# Editing a nanobody against an Actinomycetes peptidase-domain protein

The surface this nanobody covered was a patchwork of strands, loops and a helix, with an exposed tryptophan among polar and charged side chains. It belonged to a peptidase S24/S26A/S26B/S26C domain-containing protein from Actinomycetes.

The target: MARRRLIRVEVSGESMLPALRPGDWLLVLAGGRVAPGDIVVAGHPREPGRLIVKRAAHRSGDGWWLESDNQRAAGRQDSWDFDAVPDRLVRGRVVARYRPLARAGLLRRG

The starting nanobody: QVQLVESGGGLVQAGGSLRLSCAASGFTFSIYQTHWYRQAPGKEREWVAAIFRGGGRTHYADSVKGRFTISRDNAKNTVYLQMNSLKPEDTAVYYCNVRIILSPYEREDYWGQGTQVTVSS

Predicted starting complex, target first:
């Protein structure tokens, strides 16, 4: 059973526009349940040390089908490219953006 | 105004086939992935199949793999679900779904009214 903890992550790239912009700082809850519509941080399935931020669309096998919100972003990859991401690579769900202040707030399931 | 209209449902015997259609209007259909969901009486709505915005790439729930085929015709703004080897447990209302991102804080799921599929044994 994973322990709950809070992790801070900075967004890079544009794959989660309009919801998340490059330079946004996110508060991530590790160890909690993930539901469809949540934004999650995960290790990239082909490069697990590389973190990705995607929206959890639905369960697929013992993991999640993850999708970029912005399908037009240059260089974006999601489950349409690398298939479902196993649960062990999912680091946690994004609960809030806390920086910049102008866009700070809780992030809801989509 | 975004609109999705499902059709093609009906009553069919087990082992039979049906082809569902979902006609889309009011948005740029060709830039969004499209999903089929279904909901049986007394159960949660469950995901069935998805197709990439350009077509060609598809993804299916384990319960329907090998029996169902999703396709799309972007010129006709339509997504299809070909359902073969139907079983009584496929009985459900089938919905098409598109998820449109409107703003940093706003995502809209659009659903059709659904089309009933009933598979008798």
């Amino acid at each position: 059973m994973a322990r709950r903890r809070l992790i801070r992550v900075e967004v890079s790239g544009e794959s989660m526009l309009p919801a998340l912009r490059p330079g946004d700082w996110l508060l991530v809850l590790a160890g909690g349940r993930v539901a469809p519509g949540d934004i999650v941080v995960a290790g990239h399935p082909r490069e697990p040390g590389r973190l990705i931020v995607k929206r959890a669309a639905h369960r697929s096998g013992d993991g999640w089908w993850l999708e970029s919100d912005n399908q037009r972003a240059a260089g974006r990859q999601d489950s349409w490219d690398f298939d479902a991401v196993p649960d062990r690579l999912v680091r946690g769900r994004v609960v809030a953006r806390y920086r910049p202040l102008a866009r700070a707030g809780l992030l809801r399931r989509g | 105004q975004v609109q999705l209209v499902e059709s093609g449902g009906g009553l069919v015997q087990a082992g039979g086939s049906l082809r569902l259609s979902c006609a889309a209007s009011g948005f740029t259909f060709s830039i969004y992935q499209t999903h089929w969901y279904r909901q049986a009486p007394g159960k949660e709505r469950e995901w069935v199949a998805a197709i990439f915005r350009g077509g060609g790439r598809t993804h299916y729930a384990d319960s329907v793999k090998g029996r169902f085929t999703i396709s799309r015709d972007n010129a006709k703004n339509t997504v299809y679900l070909q359902m073969n080897s139907l079983k009584p447990e496929d009985t459900a209302v089938y919905y098409c779904n598109v998820r449109i991102i409107l703003s940093p804080y706003e995502r809209e799921d659009y659903w059709g009214q659904g089309t009933q599929v009933t598979v008798s044994s």

All structures and binding effects here were computed, and none was measured. Numbering is sequential along each chain, with no antibody scheme.

At the start, the binder's Gln33, Ala50, Phe52 and Arg57 gathered around target Trp80, while its CDR3 reached target Asp69. Each step edited the best design so far and was judged against it.

## Arg99Gln/Arg107Leu

We began in CDR3, where Arg99 had no lasting contact and Arg107 formed a salt bridge with target Asp69, near target Arg55. Predicted affinity fell, and both edits were dropped. The complex could not be placed reliably; losing the bridge may have mattered, but neither edit was tested alone.

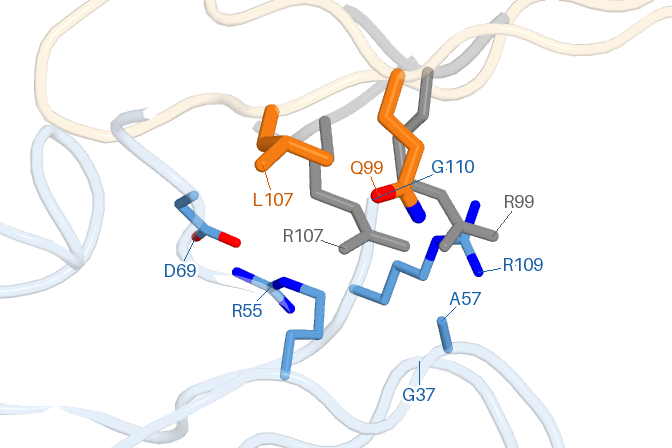
Arg99Gln/Arg107Leu near target Arg55 and Asp69, with old side chains gray, new ones orange and target residues blue. In every panel, a dashed line is a polar contact in that particular model; the text goes by what most predictions agree on, which may be fewer bonds.

## Pro104Phe

In CDR3, Pro104 only grazed target Pro18. With phenylalanine the modelled interface improved, and the edit was kept. The ring lay against target Leu20, Val94, Ala96, Arg97 and Leu107, and binder Tyr105 gained a hydrogen bond to the backbone of target Ala104. Covering this largely hydrophobic patch probably outweighed the loss of the binder's Arg107 salt bridge and Arg53 hydrogen bond.

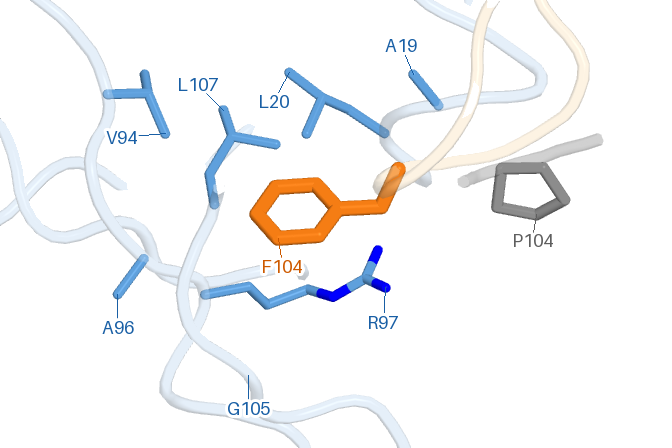
Pro104Phe with target Leu20, Val94, Ala96, Arg97 and Leu107.

## His59Tyr

His59 in CDR2 hydrogen-bonded to target Ser60 and rested on target Trp65 and Trp80. Predicted binding was sharply reduced with tyrosine, so histidine stayed. No dependable pose emerged; perhaps the longer side chain could not fit while keeping that bond.

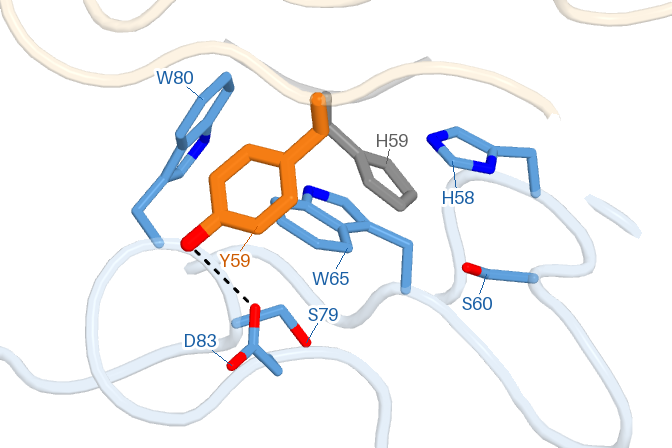
His59Tyr with target Ser60, Trp65 and Trp80.

## His35Leu

His35 in CDR1 merely brushed target His58 and Glu67. The leucine variant was predicted to bind far worse and was discarded. Its placement was uncertain, and such light contacts did not explain the loss.

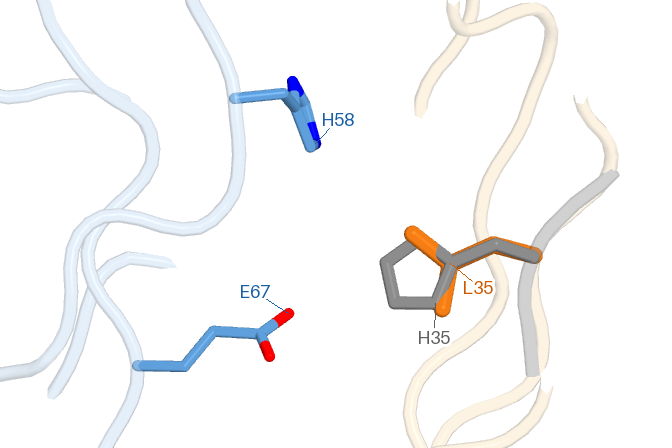
His35Leu, overlaid on the earlier pose, with target His58 and Glu67.

## Ile101Leu

Ile101 in CDR3 sat against target Pro18, Arg55 and Asp69. With leucine, the modelled interface deteriorated, and isoleucine remained. Leucine only skimmed the target, and binder Phe104 lost target Leu20 and Ala96. Moving the side chain's branch point seems to have shifted the loop.

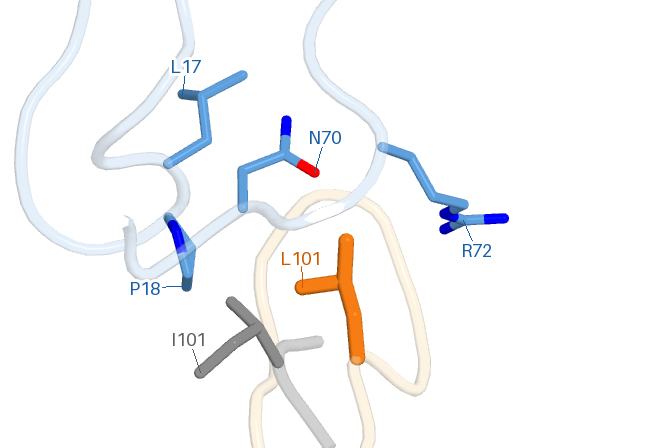
Ile101Leu with target Pro18, Asn70 and Arg72.

## Gln33Asn/Phe52Trp

Gln33 in CDR1 and Phe52 in CDR2 both touched target Trp80, and the glutamine also met target Gln71. Predicted affinity rose, and both edits went forward. The partners stayed the same. A broader ring may have covered target Trp80 better, but neither edit could be credited separately.

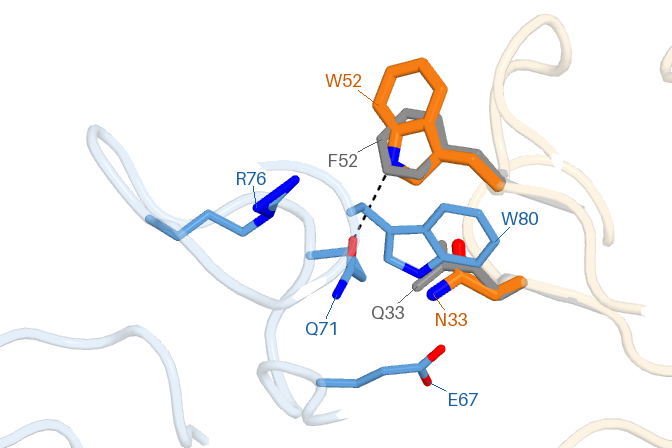
Gln33Asn/Phe52Trp with target Gln71 and Trp80.

## Tyr105Phe

Tyr105 in CDR3 hydrogen-bonded to the backbone of target Ala104 and leaned on target Gly105. Removing its hydroxyl left predicted binding essentially unchanged, and tyrosine was retained. Phenylalanine lost the bond but kept the packing, which apparently sufficed here.

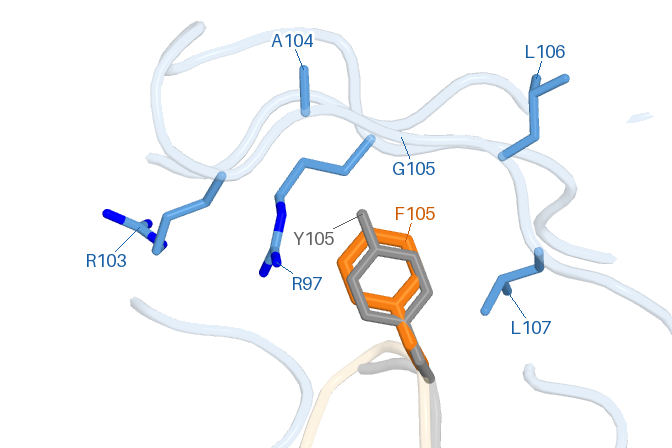
Tyr105Phe with target Ala104 and Gly105.

## Arg99Ser

The binder's Arg99 by now lightly touched target Arg55, Ala56 and Ala57. Serine improved predicted binding and was adopted. It made no persistent contact itself, but binder Arg107 settled against target Arg55. Removing a bulky positive residue plausibly eased crowding or repulsion there.

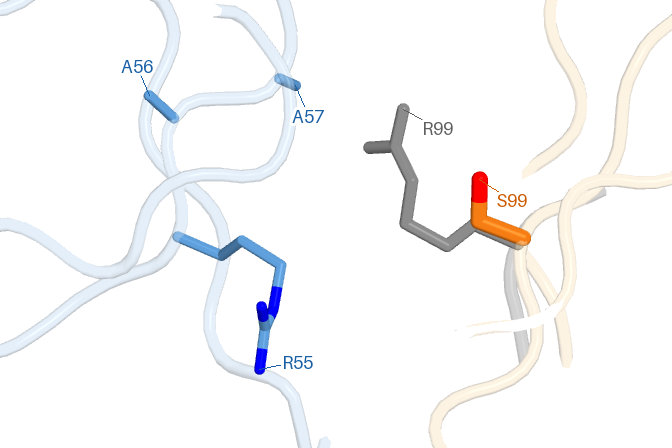
Arg99Ser with target Arg55, Ala56 and Ala57.

## Arg53Ser/Ser103Asn

Arg53 in CDR2 rested on target Gln71, while Ser103 in CDR3 grazed target Pro18 and Ala19. The variant was predicted to bind better and became the best design so far. Both new residues made only faint contacts, which left the gain unexplained. Less positive charge near the target's arginines might have helped, though the edits were never separated.

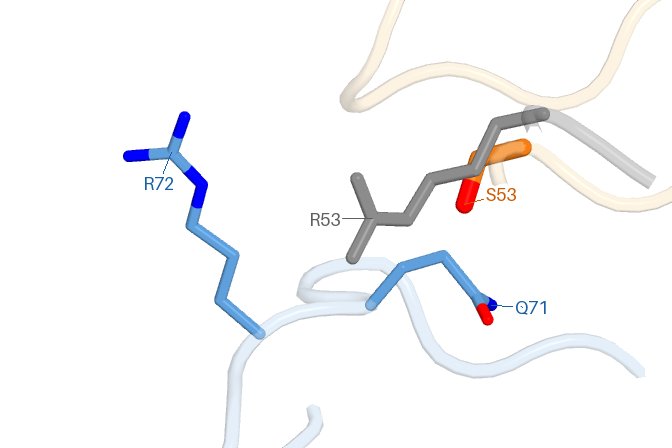
Arg53Ser with target Gln71 and Arg72.

## Tyr105Phe, revisited

Binder Tyr105 still held the backbone of target Ala104 and lay on target Gly105. This time predicted affinity fell with phenylalanine, so tyrosine stayed. Again the packing survived and the hydrogen bond went. The hydroxyl may have mattered more in this background, although the contacts did not show why.

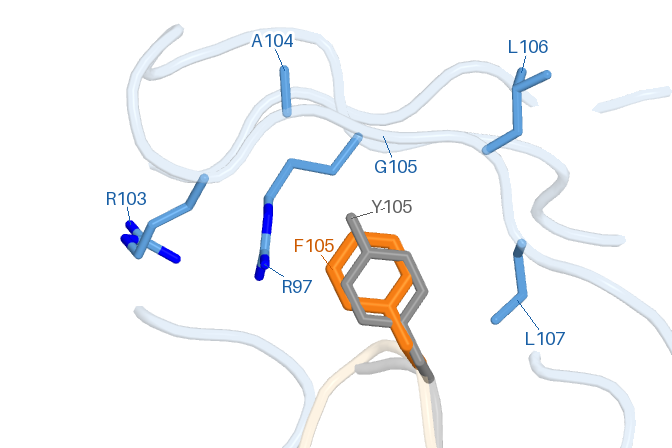
Tyr105Phe beside target Ala104, Gly105 and Leu106.

## Phe104Met

Binder Phe104 occupied the patch around target Leu20 and Val94. With methionine the modelled interface deteriorated badly, and the edit was rejected. Methionine kept target Ala96, Arg97 and Leu107 and reached Ala19, but missed Leu20 and Val94. A flexible chain probably could not replace the broad ring.

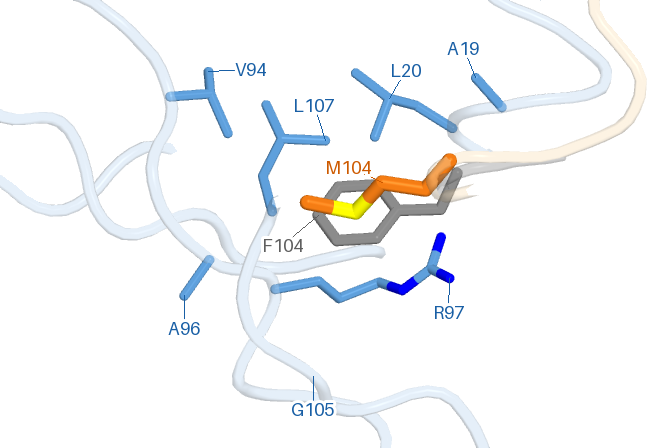
Phe104Met with target Ala19, Leu20, Val94 and Ala96.

## Ile101Leu/Phe104Tyr

Binder Ile101 touched target Pro18, Ala19, Arg55 and Asp69, while Phe104 covered the hydrophobic patch. Predicted binding was greatly reduced, and neither edit survived. Both new residues reached only target Pro18. A hydroxyl may have been unwelcome in the patch, but leucine alone had already been unfavorable.

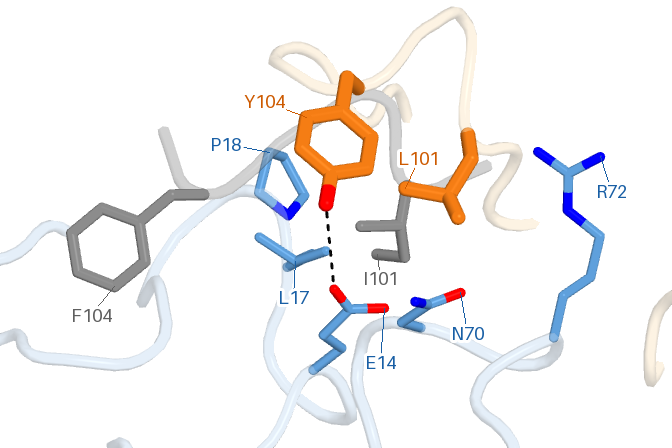
Ile101Leu/Phe104Tyr with target Leu17 and Pro18.

## Thr28Tyr/Thr58Asp

Thr28 in CDR1 had no regular partner, and Thr58 in CDR2 brushed target Trp80. Predicted affinity held about level, and the threonines remained. Tyrosine just reached target Arg72 and aspartate skimmed target Trp80, suggesting that both positions were peripheral.

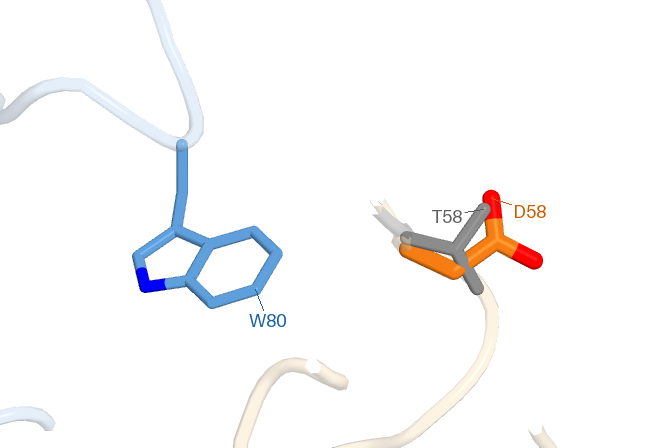
Thr58Asp with target Trp80.

## Tyr105Ala

This step removed the binder ring that engaged target Ala104 and Gly105. The variant was predicted to bind worse and was set aside. Alanine only grazed target Leu106 and Leu107, presumably being too short to replace either the packing or the hydrogen bond.

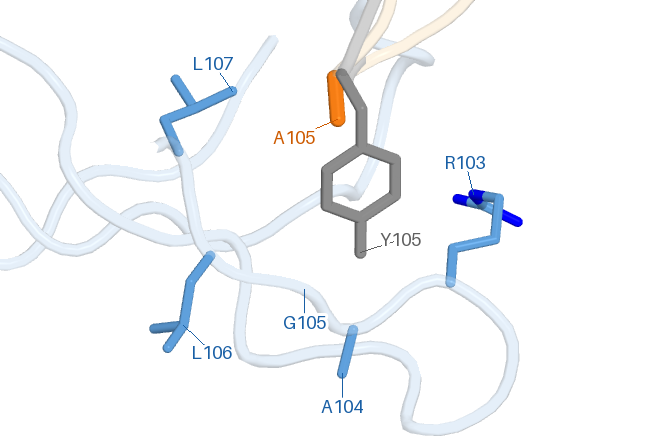
Tyr105Ala with target Ala104, Gly105, Leu106 and Leu107.

## Phe104Pro

The binder's original proline replaced the ring lying on the target's hydrophobic patch. Predicted affinity fell steeply, so phenylalanine stayed. Proline made only glancing contacts, and binder Ile101 lost target Ala19 and Arg55, suggesting that the ring had also anchored the loop.

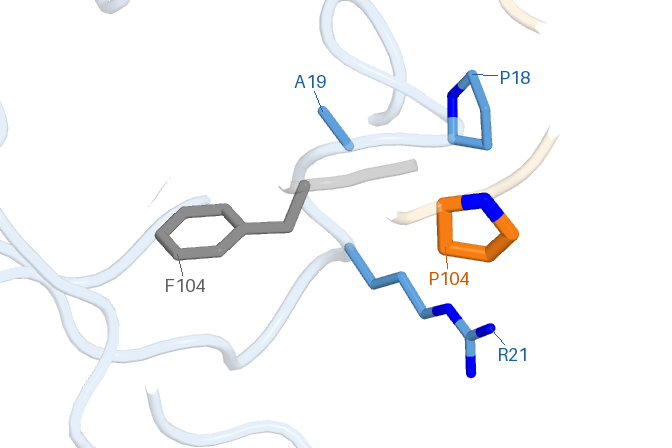
Phe104Pro with target Pro18, Ala19 and Arg21.

## Asn33Phe/Ile51Tyr

Binder Asn33 now hydrogen-bonded to target Glu67 and touched target Gln71 and Trp80; Ile51 in CDR2 scarcely reached that tryptophan. The modelled interface deteriorated severely, and both edits were dropped. No trustworthy pose was found. A bulky ring in a polar site could have been responsible, as could a disturbed CDR2.

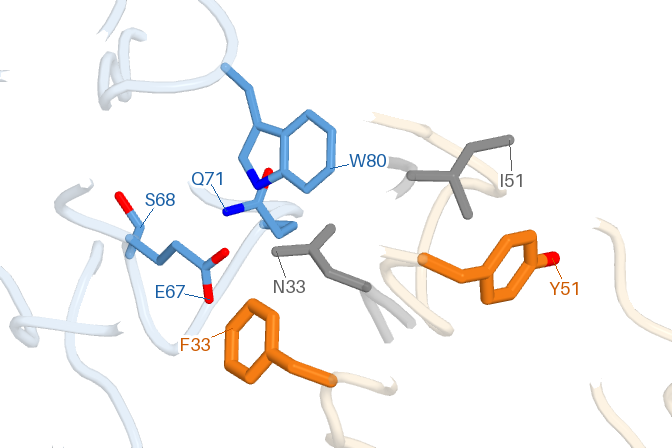
Asn33Phe/Ile51Tyr with target Glu67, Gln71 and Trp80.

## Ile101Thr

Binder Ile101 lay against target Pro18, Ala19, Arg55 and Asp69. With threonine, predicted affinity rose, and the edit was kept. Threonine preserved most of the packing and hydrogen-bonded to target Arg55 and Asp69, while binder Arg107 regained its salt bridge to that aspartate. Unlike leucine, threonine branches where isoleucine does, so it probably kept the fit while satisfying charged neighbors.

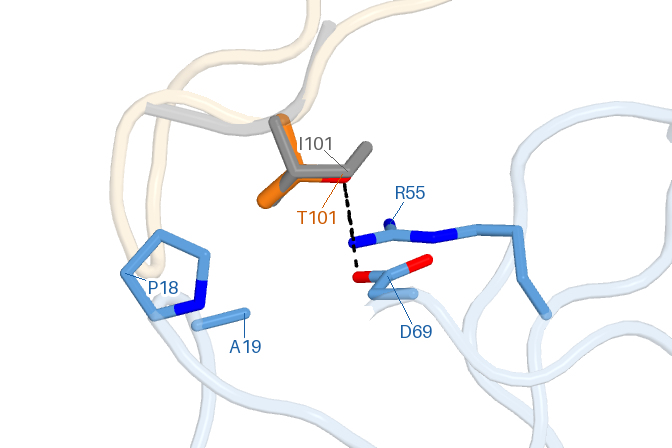
Ile101Thr with target Pro18, Ala19, Arg55 and Asp69.

## Thr101Ile/Phe104Ile

Isoleucines replaced both the binder threonine bonded to target Arg55 and Asp69 and the ring on the hydrophobic patch. Predicted binding was much reduced, and the pair was discarded. Ile101 kept only target Asp69, and Ile104 merely brushed target Ala19. Lost hydrogen bonds and lost packing likely both contributed.

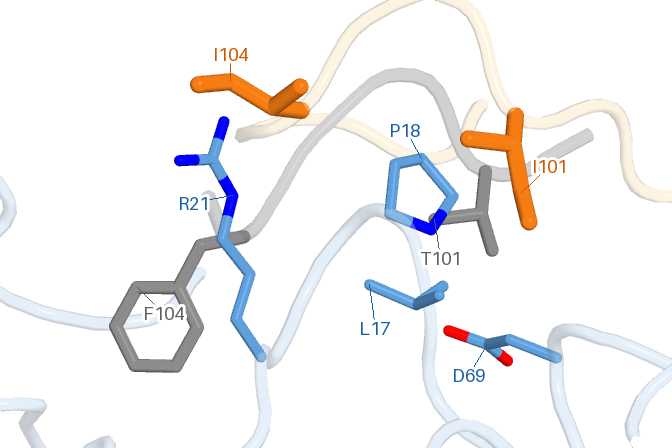
Thr101Ile/Phe104Ile with target Pro18 and Asp69.

## What this target wants from a binder

The best design overall came from the Ile101Thr step and carried Gln33Asn/Phe52Trp/Arg53Ser/Arg99Ser/Ile101Thr/Ser103Asn/Pro104Phe. It was predicted to bind far better than the start, with a confidently modelled interface.

Its sequence: QVQLVESGGGLVQAGGSLRLSCAASGFTFSIYNTHWYRQAPGKEREWVAAIWSGGGRTHYADSVKGRFTISRDNAKNTVYLQMNSLKPEDTAVYYCNVSITLNFYEREDYWGQGTQVTVSS

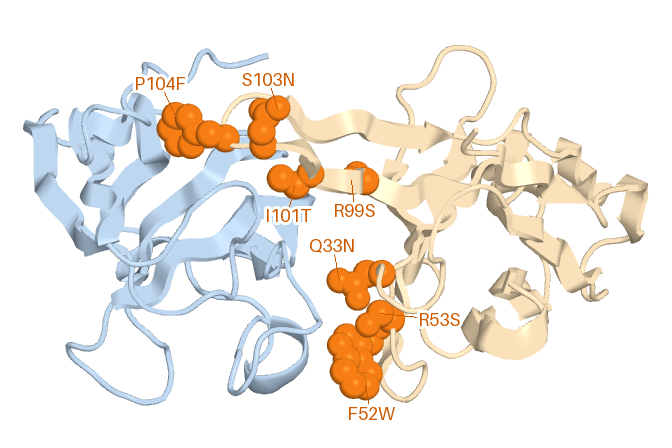
The final complex, with the target pale blue, the binder pale orange and side chains that differ from the start as orange spheres.

In the binder's CDR3, the predictions favored phenylalanine at 104, on the hydrophobic patch around target Leu20 and Val94. They favored a small, branched, hydrogen-bonding threonine at 101, facing target Arg55 and Asp69, with tyrosine at 105 and serine over arginine at 99.

Around target Trp80, they favored binder Asn33 and Trp52 as a pair, with His59 bonded to target Ser60 and His35 left in place. The binder's Arg57 and Arg107 also supplied polar contacts, though neither was tested alone.

The edits to avoid, by these predictions, were methionine or proline at 104, leucine at 101 or 35, tyrosine at 59 and alanine at 105. Tyrosine or isoleucine at 104 and phenylalanine at 33 also fared poorly, but only ever appeared alongside a second edit.